# Reading an antibody interface with a YheU family protein

The target is a bacterial YheU family protein: MMDIPYTEISEEALKAIIQEYITREGTEYGIKEYSFEQKIEQIKQQLLKGDIKINFDDETQTCNLVPNR

The starting antibody Fv, numbered sequentially along each chain, is: VH: QVQLQQSGPRLVRPSQTLSLTCAISGDSVPRGEVSWSWIRQSPSRGLEWLGRTFYLGTWINDYAVSVKSRITVNPDTSRNQFTLQLNSVTPEDTALYYCARRPINSNAPSFGAFDYWGQGTLVTVSS VL: QSALTQPASVSGSPGQSITISCTGTSSDVGRYNYFNWYQQHPDKAPKVLLYEVSKRPSGVSSRFSGSKSGNTASLTISGLQAEDQADYHCSSFAKDAQIVFGGGTKLTVL

Predicted starting complex, target first:
């Protein structure tokens, strides 16, 4: 379990990480009212606010967006 | 125990592609706690970071703005290596090239610093 | 063109303290979040002296200390010794994952 500061990641790379996460989780949050671009922007804002952080799970080799505690 | 061993040609002609390889022992290229970079050094420009590759659920590449149009850094997980390709070289690309590891886990010792370096490869670009 | 400015050279006598500065552009507040310092002896790869402004890796002497004010980081070497004669490089990361180095400082021990 490793915390990766979002400031270590370029905007292009951050988008790729967020897209992989959204695709892998496979769950529609409510009705299909949001595009991928809108979901990415919402997640970016949560990262900027400090509500969530980027965590890498070494056992599963996955990058996850988790609550910041 | 972590060692970075460089290989590749030391003389490259202008307009050709500079290719270098960095082989890793004591660590793993796809390990998400670290990133793998190429850095070069010359008397006129000093140390210059060129680019990196690392794995966070997907492979990520970041490149210095100055070389972004000409550079590729690729992992080779089967050989535990990563490579540099710099296209269309000129004599201004003559430099001592290093590969280096940089921890990106904020809880790691030496977080954010290049903590292990290869031995360096002096590449001359000349006719 | 270097995004981090260091003096080209500094000198000191054994036993003295010296300070090397490293300044990022003043117009981009927060662009330089972390500063690292490397020591490089001739014909060797750089070696980490300090990371995250002031933290020392295991094995680095407490004679090396670091601080930061705004976009200027400082490396201080106290009790200067002959083996401290080397090149010193600062580095930082800027926006969009750009890793930058200063131009380097040659320290001469007189």
């Amino acid at each position: 379990m490793m915390d990766i500061p979002y400031t270590e990641i370029s905007e292009e790379a951050l988008k790729a990480i967020i897209q992989e996460y959204i695709t892998r989780e496979g769950t529609e949050y409510g009705i299909k009212e949001y595009s991928f671009e809108q979901k990415i922007e919402q997640i970016k804002q949560q990262l900027l606010k400090g509500d969530i952080k980027i965590n890498f799970d070494d056992e599963t080799q996955t990058c996850n967006l988790v609550p910041n505690r | 125990q972590v060692q970075l061993q460089q290989s590749g040609p030391r003389l490259v002609r202008p307009s050709q592609t500079l290719s270098l390889t960095c082989a890793i022992s004591g660590d793993s290229v796809p390990r998400g706690e670290v990133s793998w970079s190429w850095i070069r050094q010359s008397p006129s420009r000093g140390l210059e970071w060129l680019g990196r590759t690392f794995y966070l659920g997907t492979w990520i590449n970041d490149y210095a703005v100055s070389v972004k149009s000409r550079i590729t850094v690729n992992p080779d997980t089967s050989r535990n290596q990563f490579t540099l390709q710099l296209n269309s070289v000129t004599p201004e690309d003559t430099a001592l090239y290093y590969c280096a590891r940089r921890p990106i886990n904020s809880n790691a010792p030496s977080f954010g610093a290049f903590d292990y370096w290869g031995q360096g490869t002096l590449v001359t670009v000349s006719s | 063109q270097s995004a981090l400015t260091q003096p080209a050279s500094v000198s000191g006598s054994p036993g003295q303290s010296i300070t090397i500065s490293c300044t990022g552009t003043s117009s981009d507040v927060g662009r330089y979040n972390y500063f690292n310092w490397y020591q490089q002896h001739p014909d060797k790869a750089p070696k980490v002296l300090l990371y995250e402004v002031s933290k020392r890796p295991s094995g680095v002497s407490s004679r090396f200390s670091g601080s930061k004010s705004g976009n200027t980081a400082s490396l201080t070497i106290s009790g200067l010794q002959a083996e401290d004669q080397a090149d010193y490089h600062c580095s930082s990361f800027a926006k969009d994952a750009q890793i930058v180095f200063g131009g380097g400082t040659k320290l001469t021990v007189l």

Every structure and outcome here comes from a computational prediction, and none has been confirmed by experiment.

## Trial 1: VH R52→M and VL N33→L

What happens when methionine replaces an arginine in CDR-H2 and leucine replaces an asparagine in CDR-L1?

Prediction: The pair ranks worse than the start, which remains the working design. VH R52 forms a salt bridge with target E8 and hydrogen-bonds to its backbone, while VL N33 has no consistent contact. The model cannot place the variant reliably. Losing the arginine is the likelier cause, though this trial does not separate the swaps.

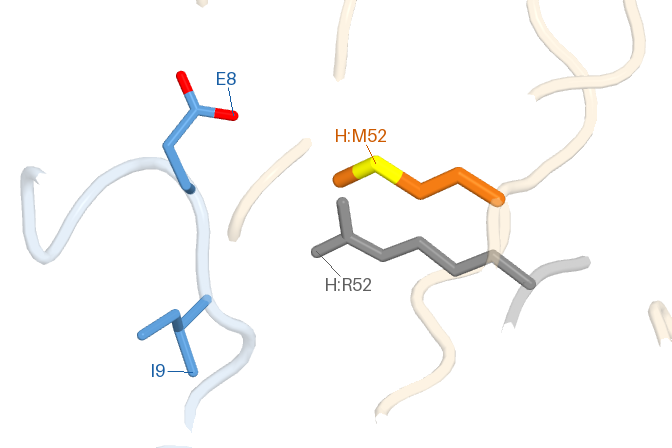
VH R52→M beside target E8 and I9, with the old side chain gray, the new one orange and target residues blue. The close-ups each come from a single predicted structure, whose polar contacts are dashed; the text counts only contacts that most of the models share.

## Trial 2: VH L56→S and VH G57→V

How does CDR-H2 respond to a small polar serine at 56 and a branched valine at 57?

Prediction: These swaps are expected to hurt, and both are dropped. VH L56 rests in a hydrophobic patch formed by target I4, I17, F56 and C63, and VH G57 skims its edge. Serine may leave the patch uncovered, or valine may strain the loop, but the variant's placement is too uncertain to tell.

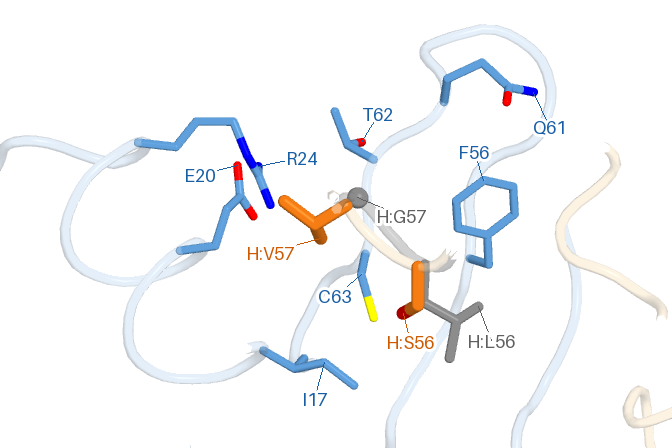
VH L56→S and G57→V laid onto the earlier design's pose, near target residues including I17, E20, F56 and C63.

## Trial 3: VH R52→I

What does isoleucine do at VH 52, with nothing else changed?

Prediction: Predicted affinity falls, so arginine stays. The isoleucine side chain offers target E8 neither a charge nor a hydrogen bond, and no dependable binding geometry emerges. This single swap supports the inference that the position needs arginine's polar chemistry.

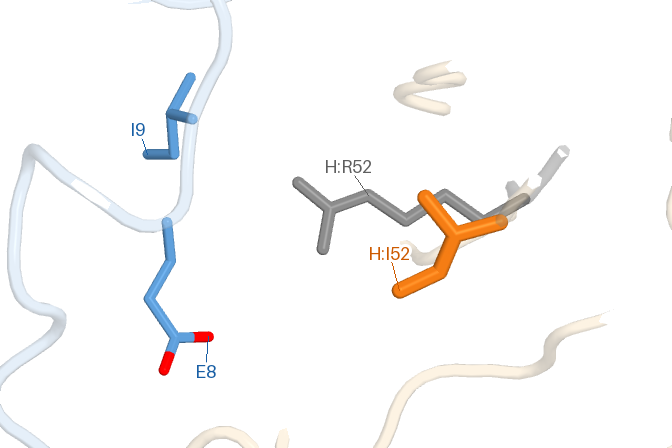
VH R52→I with target E8 and I9.

## Trial 4: VH R102→N

Suppose a CDR-H3 arginine becomes asparagine, polar but neutral. Which way does the design move?

Prediction: It is less likely to bind, by the model, and the swap is discarded. VH R102 also forms a salt bridge with target E8, and without it the docking is uncertain. A short amide apparently cannot stand in for a long, positive side chain.

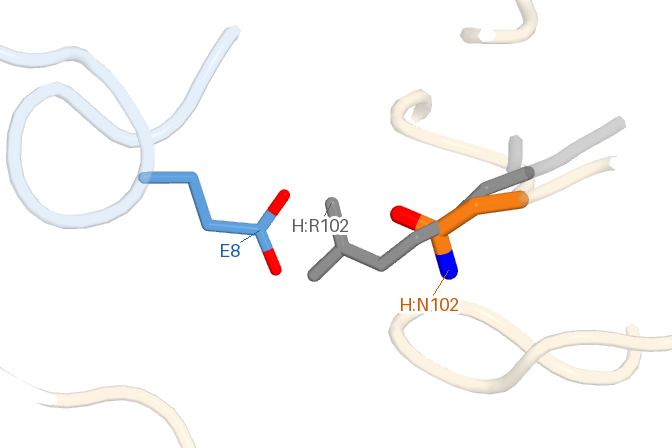
VH R102→N with target E8.

## Trial 5: VH L56→Y

What follows from giving this CDR-H2 position an aromatic ring?

Prediction: Tyrosine ranks worse, and leucine is retained. Leucine fits against target I4, I17, F56 and C63, whereas the variant has no convincing placement. A rigid ring with a polar tip may be too much for that patch.

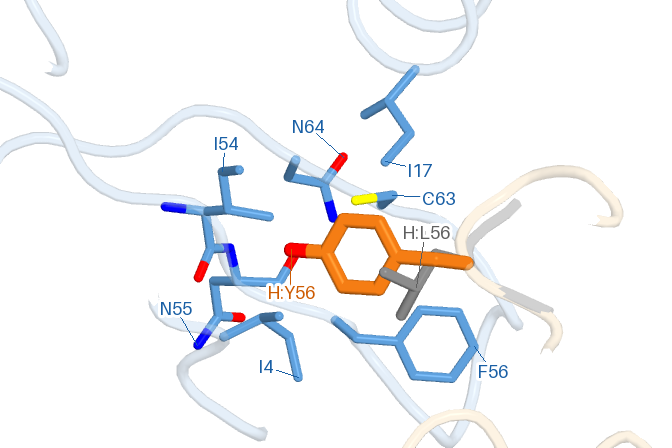
VH L56→Y laid onto the earlier design's pose, near target residues including I4, I17, F56 and C63.

## Trial 6: VH I104→E

How does glutamate fare in place of this CDR-H3 isoleucine?

Prediction: The swap is expected to hurt and is left behind. VH I104 lies against target I4, and with glutamate the model loses confidence in the complex. The acid plausibly suits neither that nonpolar partner nor the nearby negative charge of target E8.

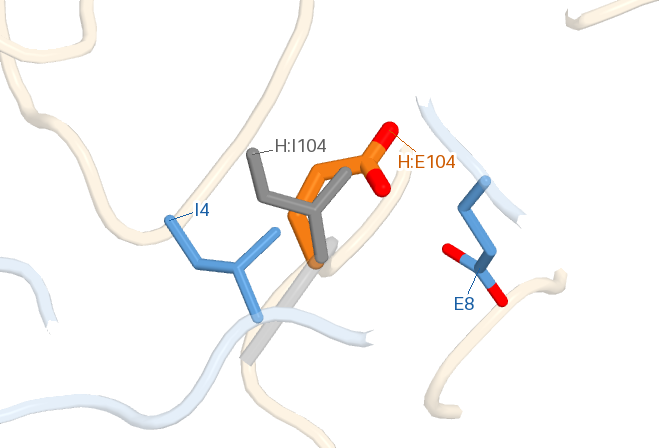
VH I104→E with target I4 and E8.

## Trial 7: VH T58→L

What if a CDR-H2 threonine becomes leucine?

Prediction: Predicted affinity rises, and VH L58 joins the working design. Threonine only grazes A16 and I17 on a target helix, while leucine settles against both. Its longer, wholly nonpolar side chain probably buries more of this hydrophobic surface.

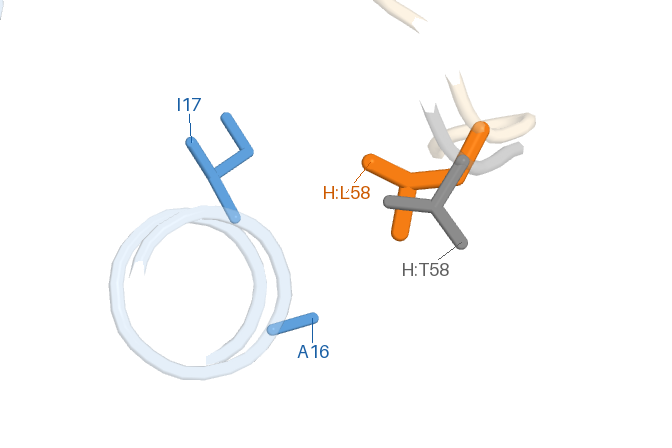
VH T58→L with target A16 and I17.

## Trial 8: VH L58→D and VH I104→V

Where does the design land with aspartate in CDR-H2 and valine in CDR-H3?

Prediction: It ranks far worse, so neither swap is kept. VH L58 covers target A16 and I17, and VH I104 meets target I4, but the variant cannot be docked with confidence. A charge facing the hydrophobic helix seems more disruptive than trimming isoleucine by one carbon, although either may contribute.

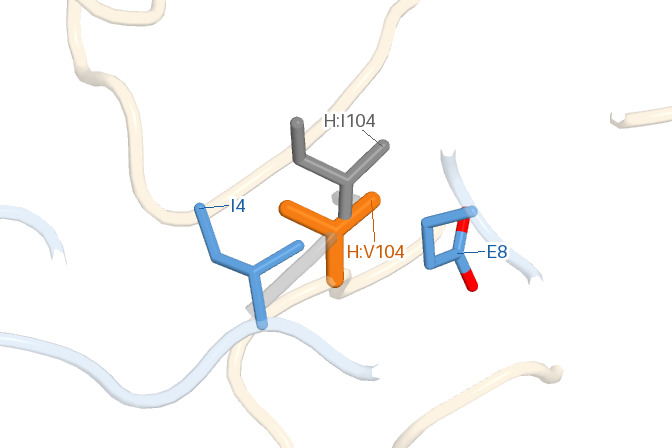
VH I104→V with target I4 and E8.

## Trial 9: VL F93→E

What comes of exchanging a CDR-L3 phenylalanine for glutamate?

Prediction: By the model, the variant is less likely to bind, and it is set aside. VL F93 leans on target E8, so glutamate brings like charges together. Target E8 also loses its salt bridge with VH R52 and its hydrogen bond with VL Y34, suggesting that repulsion unsettles the surrounding network.

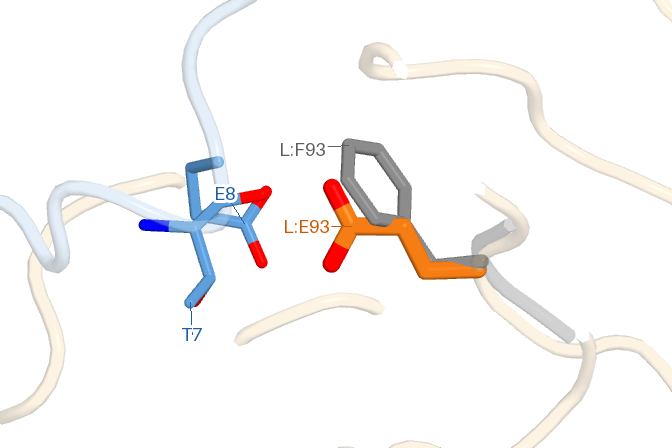
VL F93→E with target T7 and E8.

## Trial 10: VL F93→L

And what does leucine do at the same position?

Prediction: This swap is expected to help, and it enters the working design. Like phenylalanine, leucine sits against target E8 without adding charge, although the hydrogen bond from VL Y34 to that residue disappears. A smaller nonpolar side chain may fit more comfortably, but the contacts do not clearly explain the gain.

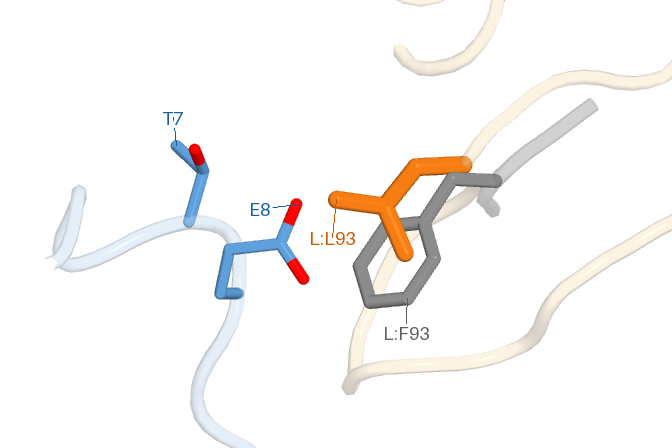
VL F93→L with target T7 and E8.

## Trial 11: VH P30→S and VH E33→G

How does CDR-H1 take to serine for proline and glycine for glutamate?

Prediction: The pair ranks better, and both swaps are carried forward. VH 30 brushes target Q61 before and after. VH E33 rests on target M2, whereas glycine makes only glancing contact with M2 and I4. Elsewhere, VH I104 gains contact with target E8. Removing an acid near an acidic target segment or freeing the loop could be responsible, and neither swap can be credited alone.

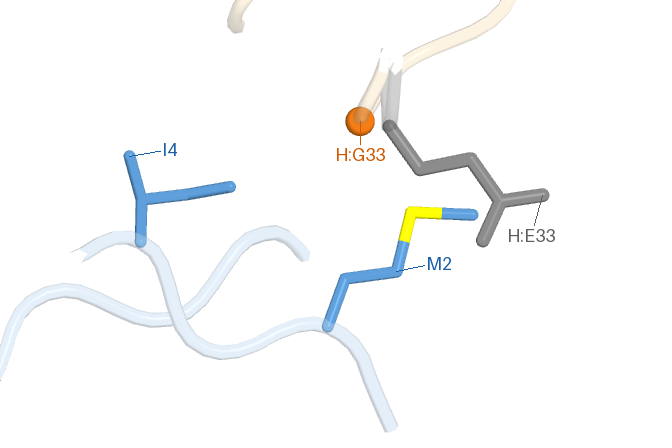
VH E33→G with target M2 and I4.

## Trial 12: VH F111→G

What is the effect of removing an aromatic side chain from CDR-H3?

Prediction: Predicted affinity is about level, and the working design keeps phenylalanine. The ring lies against target P5 and E8, while glycine makes no lasting contact. A visible contact can apparently contribute little on balance.

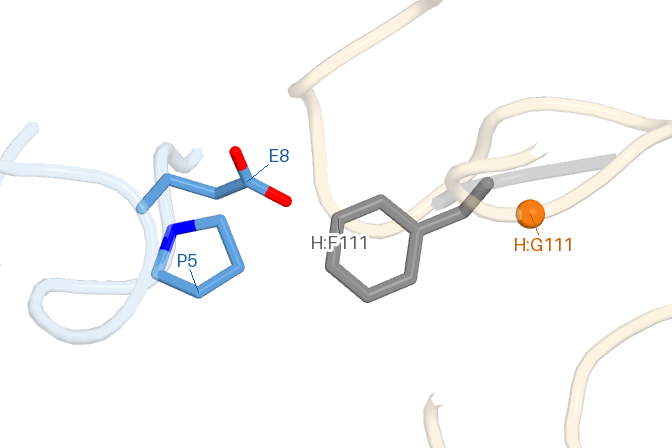
VH F111→G with target P5 and E8.

## Trial 13: VH N107→V

How does valine compare with asparagine at this CDR-H3 position?

Prediction: The two rank about equally, and asparagine stays. VH N107 hydrogen-bonds to the backbone of target M1, and valine has no regular partner. A bond to the chain's end may be worth little because water readily replaces it.

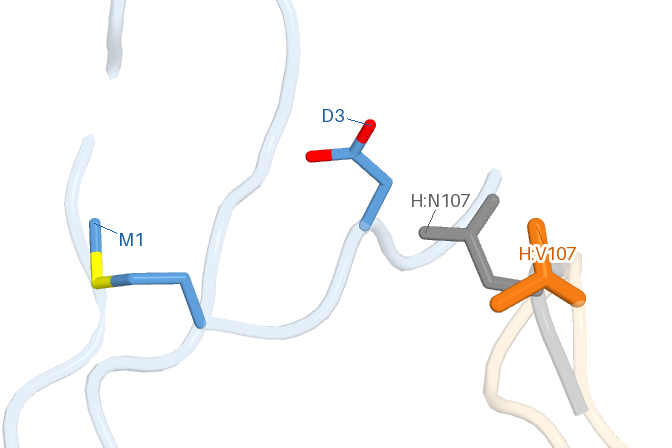
VH N107→V with target M1 and D3.

## Trial 14: VH G57→L and VH S106→K

What happens when two small residues grow, one in CDR-H2 and one in CDR-H3?

Prediction: Predicted affinity falls sharply, and both swaps are rejected. VH G57 lightly touches target F56 and Q61, whereas leucine presses on target E20 and C63. Nearby, VH L56 gains contact with target I9 and I17, while VH F54 loses I9 and VH I60 loses I17.

At VH 106, lysine keeps the backbone-to-backbone hydrogen bond with target D3 and lies against D3 and P5, but loses serine's additional bond to the D3 backbone. Either that loss or the CDR-H2 rearrangement could explain the result.

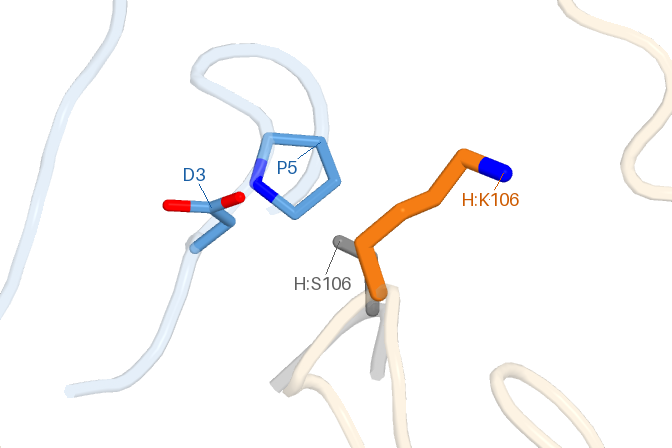
VH S106→K with target D3 and P5.

## Trial 15: VH N105→S and VH N107→R

What if two CDR-H3 asparagines become serine and arginine?

Prediction: The variant is about as likely to bind, by the model, so the working design stands. Serine at VH 105 preserves the hydrogen bond to the target D3 backbone but gives up contact with target M2. Arginine at VH 107 loses the bond to target M1. Contacts at the target's very tip again look dispensable.

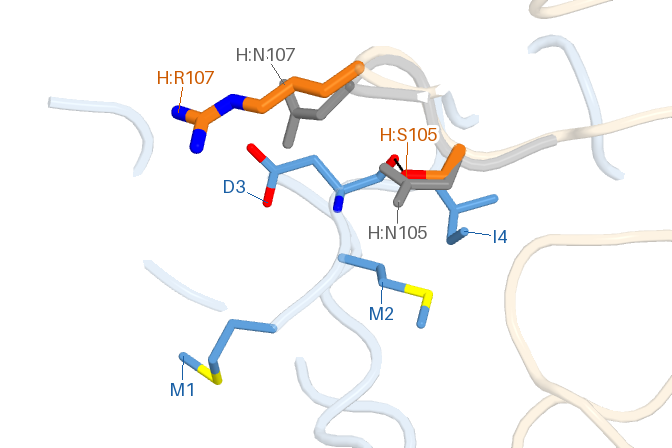
VH N105→S and N107→R with target M1, M2, D3 and I4.

## The resulting design

The best design overall carries VH P30→S, VH E33→G, VH T58→L and VL F93→L. It ranks far better than the start, and its interface is predicted with confidence.

Its sequence is: VH: QVQLQQSGPRLVRPSQTLSLTCAISGDSVSRGGVSWSWIRQSPSRGLEWLGRTFYLGLWINDYAVSVKSRITVNPDTSRNQFTLQLNSVTPEDTALYYCARRPINSNAPSFGAFDYWGQGTLVTVSS VL: QSALTQPASVSGSPGQSITISCTGTSSDVGRYNYFNWYQQHPDKAPKVLLYEVSKRPSGVSSRFSGSKSGNTASLTISGLQAEDQADYHCSSLAKDAQIVFGGGTKLTVL

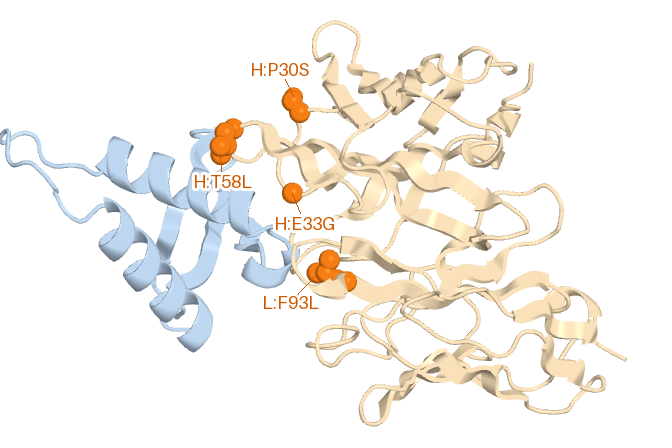
The whole final complex, with the target pale blue, the binder pale orange and side chains that differ from the start as orange spheres.

## What does this target want from a binder?

The predictions favor positive charge around target E8, supplied by arginines at VH 52 and 102. Beside them they favor nonpolar side chains, with isoleucine at VH 104 and leucine at VL 93.

They also favor a hydrophobic CDR-H2. Leucine at VH 56 covers target I4, F56 and C63, and leucine at VH 58 reaches target A16 and I17. VH F54, Y55 and I60 extend that surface, though they are untested. Serine at VH 30 and glycine at VH 33 are favored as a pair. VH N105 and S106 hydrogen-bond to the target D3 backbone, while VH 107 and 111 tolerate the swaps tried.

By the model, the things to avoid are removing either arginine, placing acids near target E8 and putting tyrosine at VH 56. Serine at VH 56, aspartate at VH 58, bulk at VH 57 and lysine at VH 106 are also suspect, but that evidence comes only from paired swaps.